Designing an antibody against a Methylobacterium DUF6894 protein

The target, a DUF6894 domain-containing protein from an unclassified Methylobacterium: MPRFYFDFQTDSLRLDDEEGFEWESLETGRREALRTLGEIAKEALSKGNEQTLNASIRDVDGRVAYTATVTVTGTWHQASIEPVSRPRERG

The starting antibody Fv: VH: EVQLLESGGGLVQPGGSLRLSCAASGLKFELYYMTWVRQAPGKGLEWVSGISMLGSFAYYADSVKGRFTISRDNSKNTLYLQMNSLRAEDTAVYYCAKTMLIFDSASYWGQGTLVTVSS VL: DIQMTQSPSSLSASVGDRVTITCRSSQGIDYYLAWYQQKPEKAPQSLIYAAHNLRSGVPSRFSGSGSGTDFTLTISNLQPEDFATYYCQQDLSYPGTFGGGTKVEIK

Predicted complex (target, then binder):
Amino acid sequence: MPRFYFDFQTDSLRLDDEEGFEWESLETGRREALRTLGEIAKEALSKGNEQTLNASIRDVDGRVAYTATVTVTGTWHQASIEPVSRPRERG
Amino acid sequence: EVQLLESGGGLVQPGGSLRLSCAASGLKFELYYMTWVRQAPGKGLEWVSGISMLGSFAYYADSVKGRFTISRDNSKNTLYLQMNSLRAEDTAVYYCAKTMLIFDSASYWGQGTLVTVSS
Amino acid sequence: DIQMTQSPSSLSASVGDRVTITCRSSQGIDYYLAWYQQKPEKAPQSLIYAAHNLRSGVPSRFSGSGSGTDFTLTISNLQPEDFATYYCQQDLSYPGTFGGGTKVEIK
């Protein structure tokens, strides 16, 4: 059976799969890559308003057969009047 | 190479508490779900608890729910199991295990730590 | 919870034999099934993931097959180091339940 490799990338992390996964078709690989990407995204939602998560599937020759991207974008719609970024000096 | 080393087992009375630790090395710890699996003397494997990569989600077998708490400290590459209200049937070797990257089955196991609950 | 029924609970075999161990889930689990080997007084070791994928370093005499609810671990040309207890585990959903184990003993 052909072997495929699953790579994942977030804004702060990169993981290149070295073990791989043997299956008869890329459709199984696509499904597992998306399932895993969803689990990573599930935790990433607690970390901020913007995240980009990438998954790719490579064959044994390093050719990319599939890629997927999840983008999380959040926007505040209520602006602060004045952000306080440091303590005031006395006097 | 991946190494998992459990500690914190021992003899405890029913109703007592223990905290197990699993020190991990040779891996990017925060990329993997971690699990605890136990084995009572002469018995099979029983899944106990699992925790997501950043600790946002924790899962428990019904037999331990409400008594055990799984946690992790990714800055220390360490997994924990807080065991409260211990019972005789909790007597087992406790293994920590790292999942695979894209599957929730174990890829590496520690050597285990023995917990004995008896009067 | 998904129950995993493993059979037989034990078997006796000779070196060179072909042995077959079965695992049945109480509901469909697609290919989300792993096999483990455990020798006495040792931690389990992972053999197979996703029903038929051998872990690195596992001898090719081990093979896994099946999908859905019925799964098989086959050991061809049984070797002395293969006398151990074997467990299946579903990893579709939590809790990731194990089968009851199959002890393979020397005849």

The site combines a charged helix, including Arg31, Glu32, Arg35, Glu39, Lys42, Glu43 and Lys47, with hydrophobic strand and loop residues such as Phe6, Phe8, Leu15, Phe21 and Trp23. Target residues have no prefix, while H: and L: mark the antibody's heavy and light chains, each numbered sequentially.

All structures and outcomes here are computed predictions, untested by experiment. Each step makes replacements in the baseline, the best design so far.

Problem: H:Ser52 hydrogen-bonds to Glu43, and H:Phe57 rests against Lys42 and Glu43. What follows from H:Ser52 to His with H:Phe57 to Gln?

Solution: The design ranks far worse and has no reliable bound structure. Histidine may be too bulky for serine's place, or the phenyl ring may be missed.

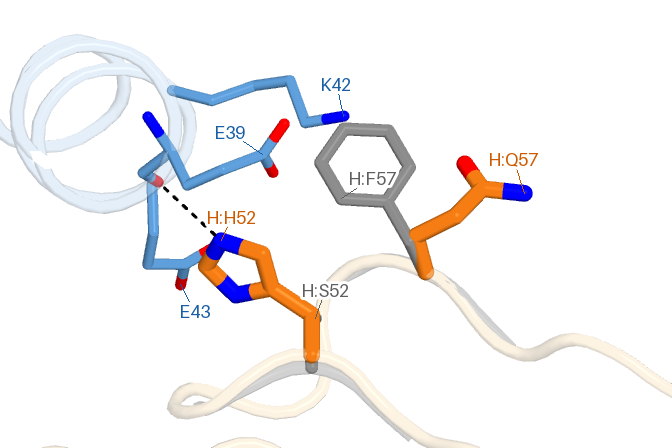
H:Ser52 to His and H:Phe57 to Gln near Glu39, Lys42 and Glu43, with old side chains gray, new ones orange and target residues blue. The close-ups each come from a single predicted structure, whose polar contacts are dashed; the discussion ignores those that don't recur across predictions.

Problem: H:Ser52 bonds to Glu43, H:Ile102 contacts Phe6, Phe8 and Thr36, and L:Asn53 meets Glu22. How do H:Ser52 to Thr, H:Ile102 to Tyr and L:Asn53 to Arg fare?

Solution: Predicted affinity falls. The antibody's placement is too uncertain for contacts to explain why.

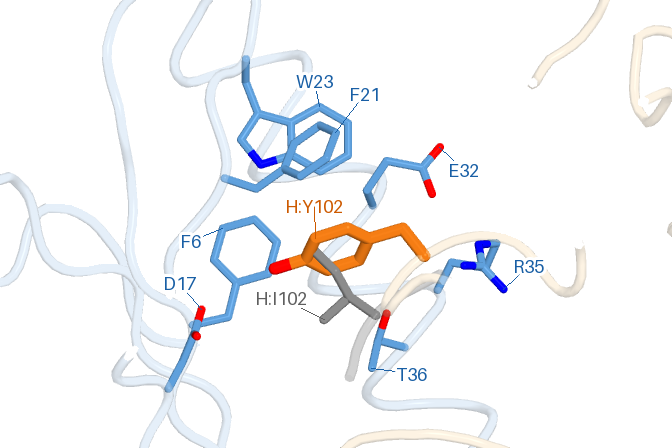
H:Ile102 to Tyr near Phe6, Trp23 and Thr36.

Problem: L:Tyr32 hydrogen-bonds to Glu32, and L:Arg55 forms a salt bridge with Glu19. What about L:Tyr32 to Arg with L:Arg55 to Gly?

Solution: The ranking is about level, so the baseline stays. L:Arg32 pairs with Glu32, a gain perhaps offset by its nearness to Arg35 and the lost Glu19 bridge.

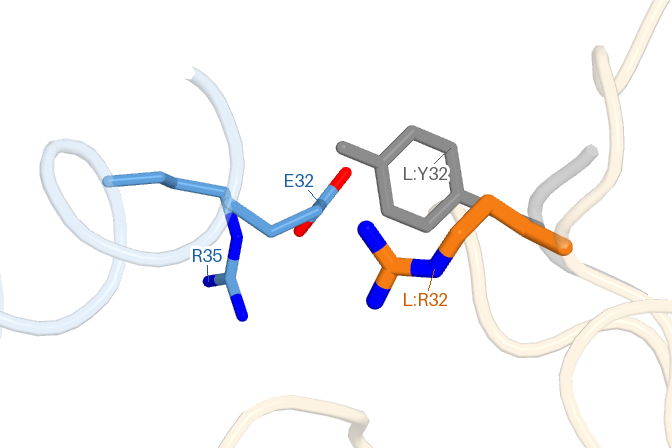
L:Tyr32 to Arg beside Glu32 and Arg35.

Problem: H:Phe57 lies on Lys42 and Glu43, while L:Asp30 pairs with Arg31. What do H:Phe57 to Lys and L:Asp30 to Tyr do?

Solution: The design is less likely to bind, by the model, and no dependable arrangement emerges. Giving up both ring packing and a salt bridge is a plausible cause.

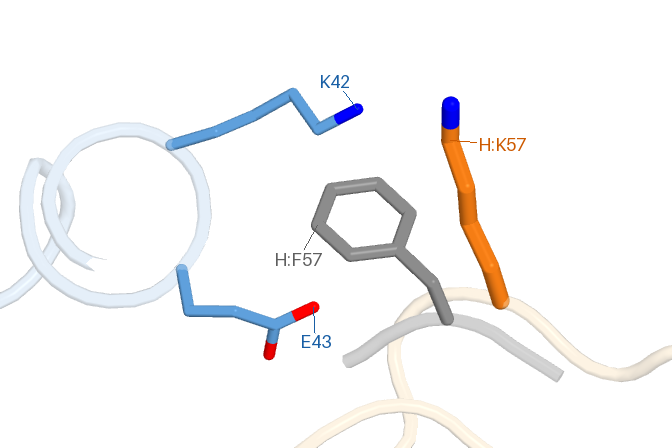
H:Phe57 to Lys beside Lys42 and Glu43.

Problem: H:Leu31 touches Leu15, H:Ser56 hydrogen-bonds to Glu43, and H:Ile102 sits against Phe6, Phe8 and Thr36. What comes of H:Leu31 to Ala, H:Ser56 to Val and H:Ile102 to Met?

Solution: The modelled interaction gets stronger, and all three enter the baseline. H:Ala31 still reaches Leu15, and H:Val56 keeps the backbone bond to Glu43 while losing the side-chain one. H:Met102 retains isoleucine's partners, adding Glu32 and a backbone hydrogen bond to Arg35. Its flexible chain may fit this patch better, though its share is not isolated.

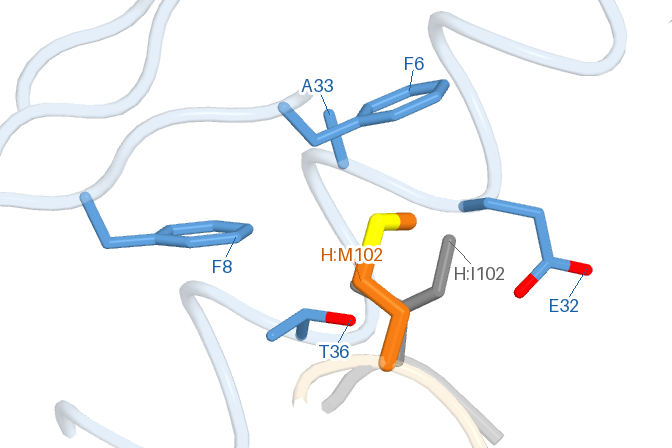
H:Ile102 to Met among Phe6, Phe8, Glu32 and Thr36.

Problem: H:Met53 contacts Ile40 and Glu43, whereas L:Asp91 has no stable target partner. How does the design respond to H:Met53 to Ser and L:Asp91 to His?

Solution: It ranks better and becomes the baseline. H:Ser53 loses the packing but keeps a backbone bond to Glu43, and L:His91 finds no steady partner. The contacts leave this gain unexplained.

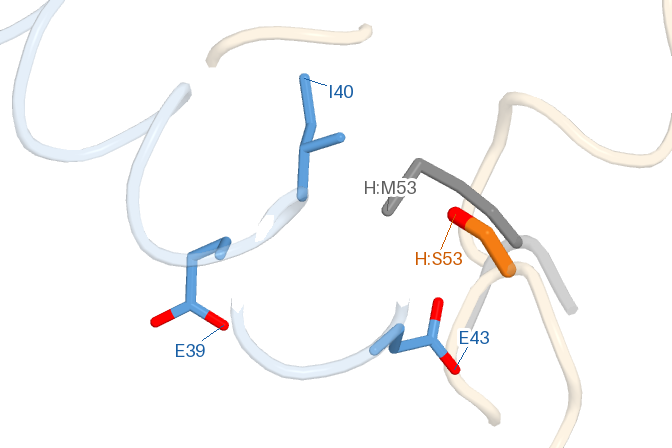
H:Met53 to Ser near Glu39, Ile40 and Glu43.

Problem: The backbone of H:Gly55 bonds to Glu43, and H:Tyr59 grazes Lys42. What happens with H:Gly55 to Thr and H:Tyr59 to Arg?

Solution: Predicted affinity falls sharply. Both H:Thr55 and H:Val56 lack the backbone bonds to Glu43, and H:Arg59 brings positive charge near Lys42. Branched threonine may distort a turn that glycine adopts easily.

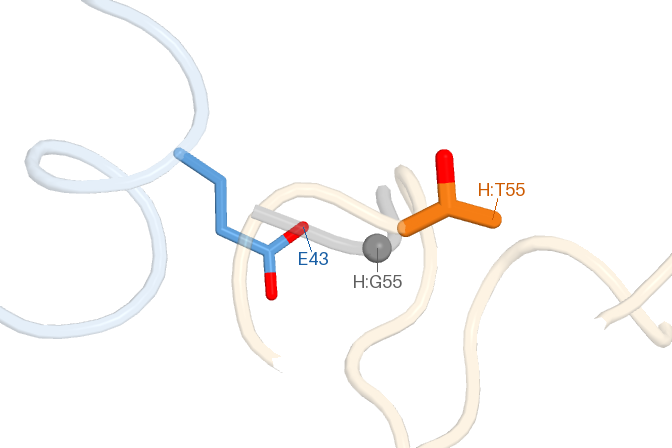
H:Gly55 to Thr beside Glu43.

Problem: H:Tyr59 brushes Lys42, and H:Leu101 nestles against Phe8 and Leu15. Where do H:Tyr59 to Ile and H:Leu101 to Pro lead?

Solution: The design ranks far worse. H:Ile59 makes no lasting contact, H:Pro101 only skims Thr36, and H:Met102 loses its bond to Arg35. Proline probably both removes hydrophobic packing and reshapes the loop.

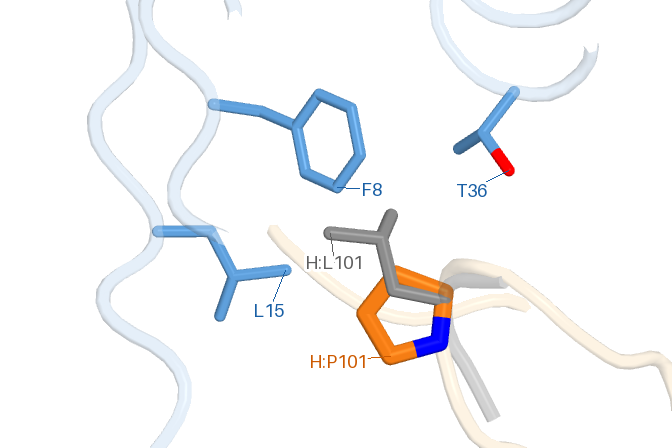
H:Leu101 to Pro near Phe8, Leu15 and Thr36.

Problem: H:Asp104 and L:Asp30 begin with salt bridges, but neither holds a steady target contact in the current baseline. What do H:Asp104 to Arg and L:Asp30 to Glu bring?

Solution: Predicted affinity rises, and both are carried forward. H:Arg104 forms a salt bridge with Glu39, L:Glu30 forms one with Arg31, and L:Tyr31 regains a hydrogen bond to Arg31. The longer side chains seem well placed to reach opposite charges.

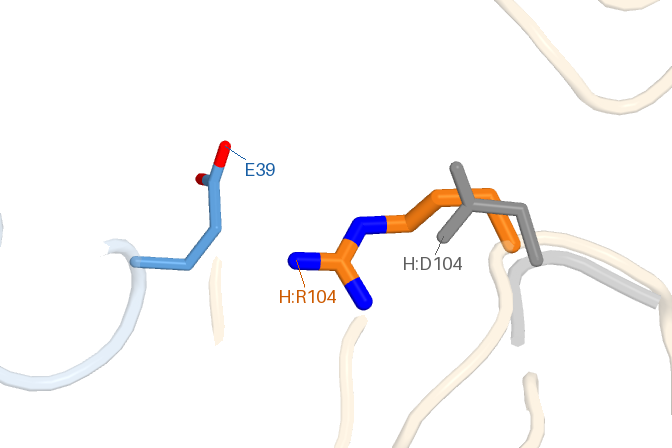
H:Asp104 to Arg beside Glu39.

Problem: H:Gly55 bonds to Glu43, while L:Tyr32 both leans on and bonds to Glu32. How do H:Gly55 to Arg and L:Tyr32 to Val compare?

Solution: The modelled interaction gets weaker. H:Arg55 keeps the backbone bond but lies near Lys47, and L:Val32 loses hold of Glu32. Either repulsion or the lost contact could be responsible.

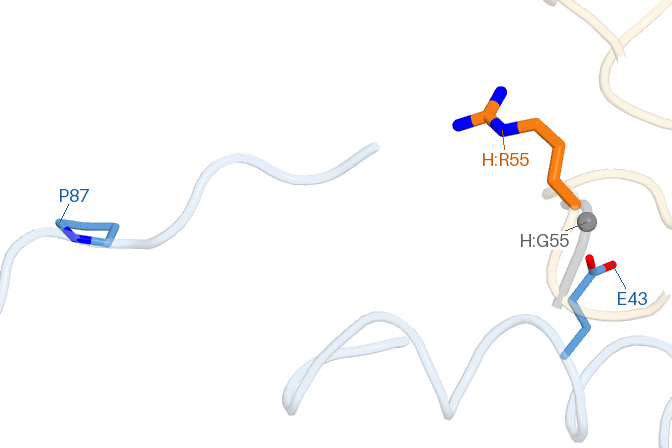
H:Gly55 to Arg near Glu43 and Pro87.

Problem: H:Arg104 pairs with Glu39, and L:Tyr32 hydrogen-bonds to Glu32. What is the effect of H:Arg104 to Asn with L:Tyr32 to Phe?

Solution: The pair is expected to hurt. The Glu39 bridge disappears, and L:Phe32, lacking a hydroxyl, only brushes Glu32 and Arg35. One or both polar links probably matter.

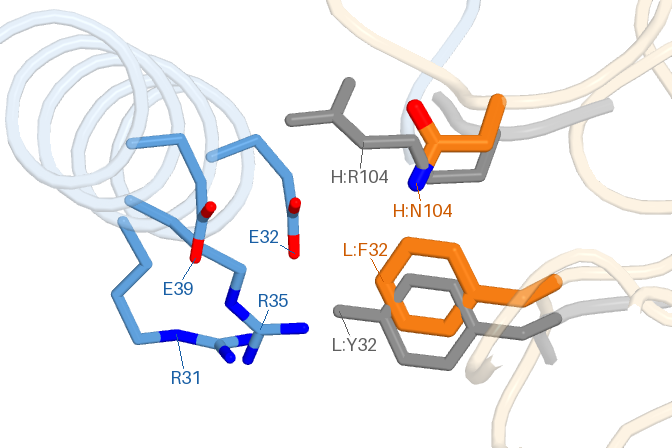
L:Tyr32 to Phe and H:Arg104 to Asn near Glu32, Arg35 and Glu39.

Problem: H:Tyr33 grazes Glu39, H:Phe57 covers Lys42 and Glu43, and H:Ala58 has no regular partner. What results from H:Tyr33 to Gly, H:Phe57 to Asp and H:Ala58 to Thr?

Solution: Predicted affinity is about unchanged, and the baseline stands. H:Asp57 gains a salt bridge with Lys42 but sits near Glu43, which loses backbone bonds from the loop. These effects may cancel.

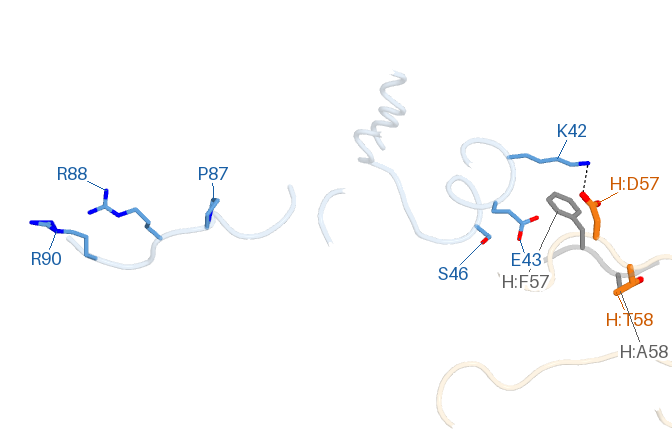
H:Phe57 to Asp and H:Ala58 to Thr near Lys42, Glu43 and Ser46.

Problem: The framework residue L:Tyr49 lies against Phe21 and hydrogen-bonds to the Gly20 backbone. What does L:Tyr49 to Glu do?

Solution: It is expected to help and joins the baseline. L:Glu49 hardly meets Phe21, but L:Tyr31 and L:Ala50 now contact Trp23 in place of H:Met102, and L:His52 bonds to the Glu22 backbone. Removing the ring may let its neighbours settle closer.

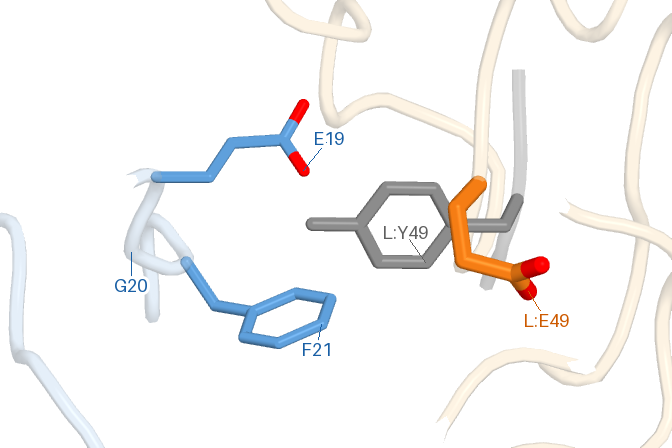
L:Tyr49 to Glu beside Glu19, Gly20 and Phe21.

Problem: H:Leu54 contacts Glu43 and Lys47, bonding to Glu43 through its backbone, and H:Phe103 touches Phe21, Trp23 and Glu32. What about H:Leu54 to Pro with H:Phe103 to Asp?

Solution: By the model, this design is far less likely to bind, and its position on the target is unresolved. Proline lacks a backbone NH to donate, and aspartate would face aromatic and acidic neighbours, so either could be the cause.

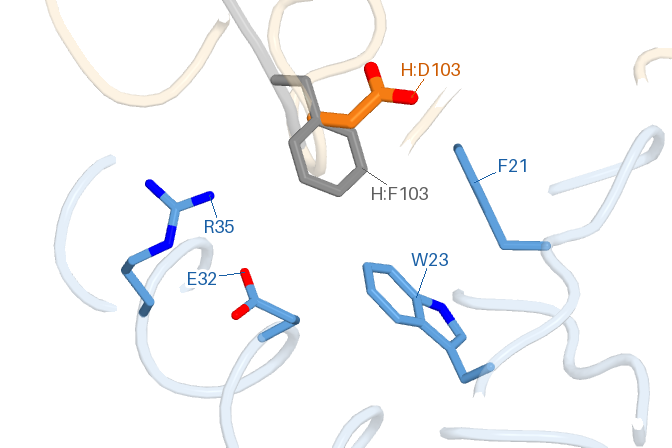
H:Phe103 to Asp among Phe21, Trp23, Glu32 and Arg35.

Problem: H:Leu54 rests on Glu43 and Lys47, and H:Arg104 bridges to Glu39. How do H:Leu54 to Phe and H:Arg104 to Glu fare?

Solution: The modelled interaction gets much weaker. H:Phe54 preserves leucine's contacts, whereas H:Glu104 faces the like charge of Glu39, making the charge reversal the likelier cause.

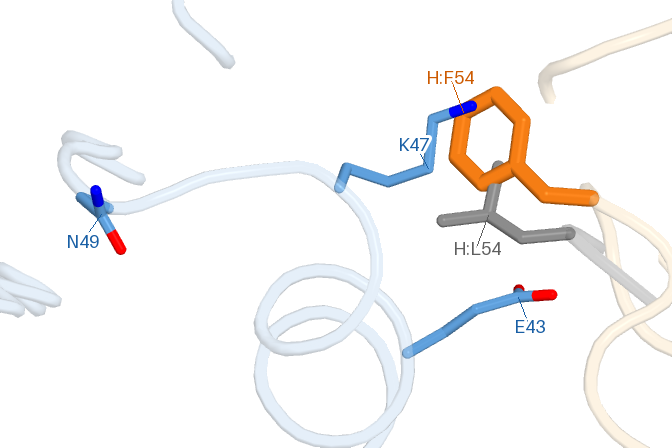
H:Leu54 to Phe near Glu43, Lys47 and Asn49.

Problem: H:Ala31 touches Leu15, H:Phe57 meets Lys42 and Glu43, and L:Asn53 contacts Phe21 and Glu22. What follows from H:Ala31 to Ser, H:Phe57 to Trp and L:Asn53 to His?

Solution: The design ranks far worse. The new residues keep most contacts, though L:His53 loses its packing against Glu22. Elsewhere, H:Lys28 comes away from Leu13 and Leu15, and L:Tyr31 from Trp23. Larger side chains may shift the fit, but the contacts only partly explain such a drop.

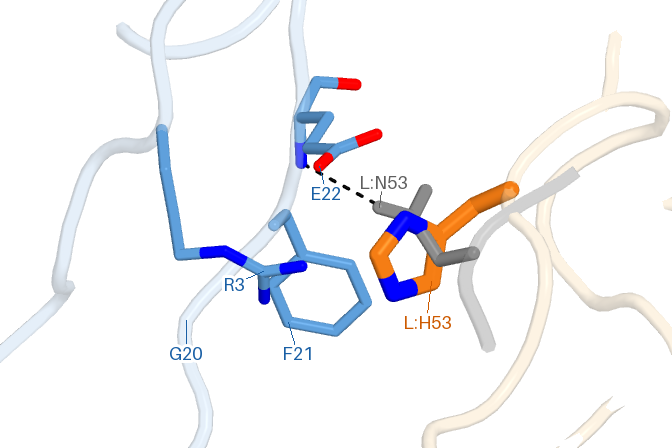
L:Asn53 to His near Gly20, Phe21 and Glu22.

The best design is the baseline reached with L:Tyr49 to Glu, and it ranks far better than the start. It also carries H:Leu31 to Ala, H:Met53 to Ser, H:Ser56 to Val, H:Ile102 to Met, H:Asp104 to Arg, L:Asp30 to Glu and L:Asp91 to His.

Its sequence: VH: EVQLLESGGGLVQPGGSLRLSCAASGLKFEAYYMTWVRQAPGKGLEWVSGISSLGVFAYYADSVKGRFTISRDNSKNTLYLQMNSLRAEDTAVYYCAKTMLMFRSASYWGQGTLVTVSS VL: DIQMTQSPSSLSASVGDRVTITCRSSQGIEYYLAWYQQKPEKAPQSLIEAAHNLRSGVPSRFSGSGSGTDFTLTISNLQPEDFATYYCQQHLSYPGTFGGGTKVEIK

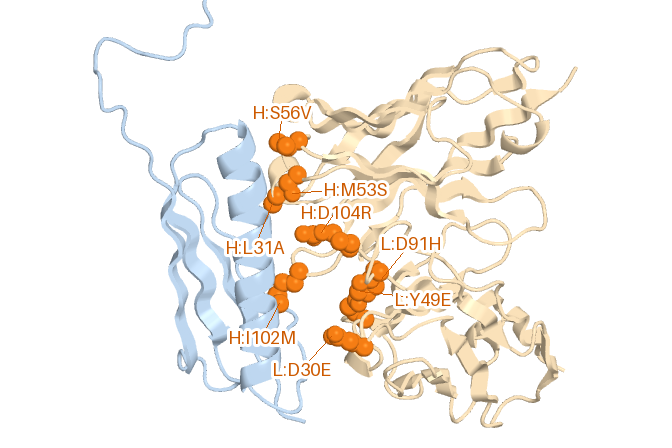
The final complex, with the target pale blue, the antibody pale orange and side chains that differ from the start as orange spheres.

The predictions favor a hydrophobic heavy-chain CDR3, with H:Leu101, H:Met102 and H:Phe103 covering Phe6, Phe8, Leu15, Phe21 and Trp23. Along the helix, they favor complementary polar groups: a long positive side chain at H:104 for Glu39, an acid at L:30 for Arg31, and hydrogen-bond donors at L:31 and L:32 for Glu32. Glu43 is held by H:Ser52 and the backbone of the following turn, with glycine retained at H:55. At L:49, glutamate is preferred to tyrosine.

Most replacements are tested in groups, so the cautions are inferences: avoid proline at H:54 or H:101, an acid at H:103 or H:104, added bulk at H:52 or H:55, and side chains at L:32 that cannot bond to Glu32.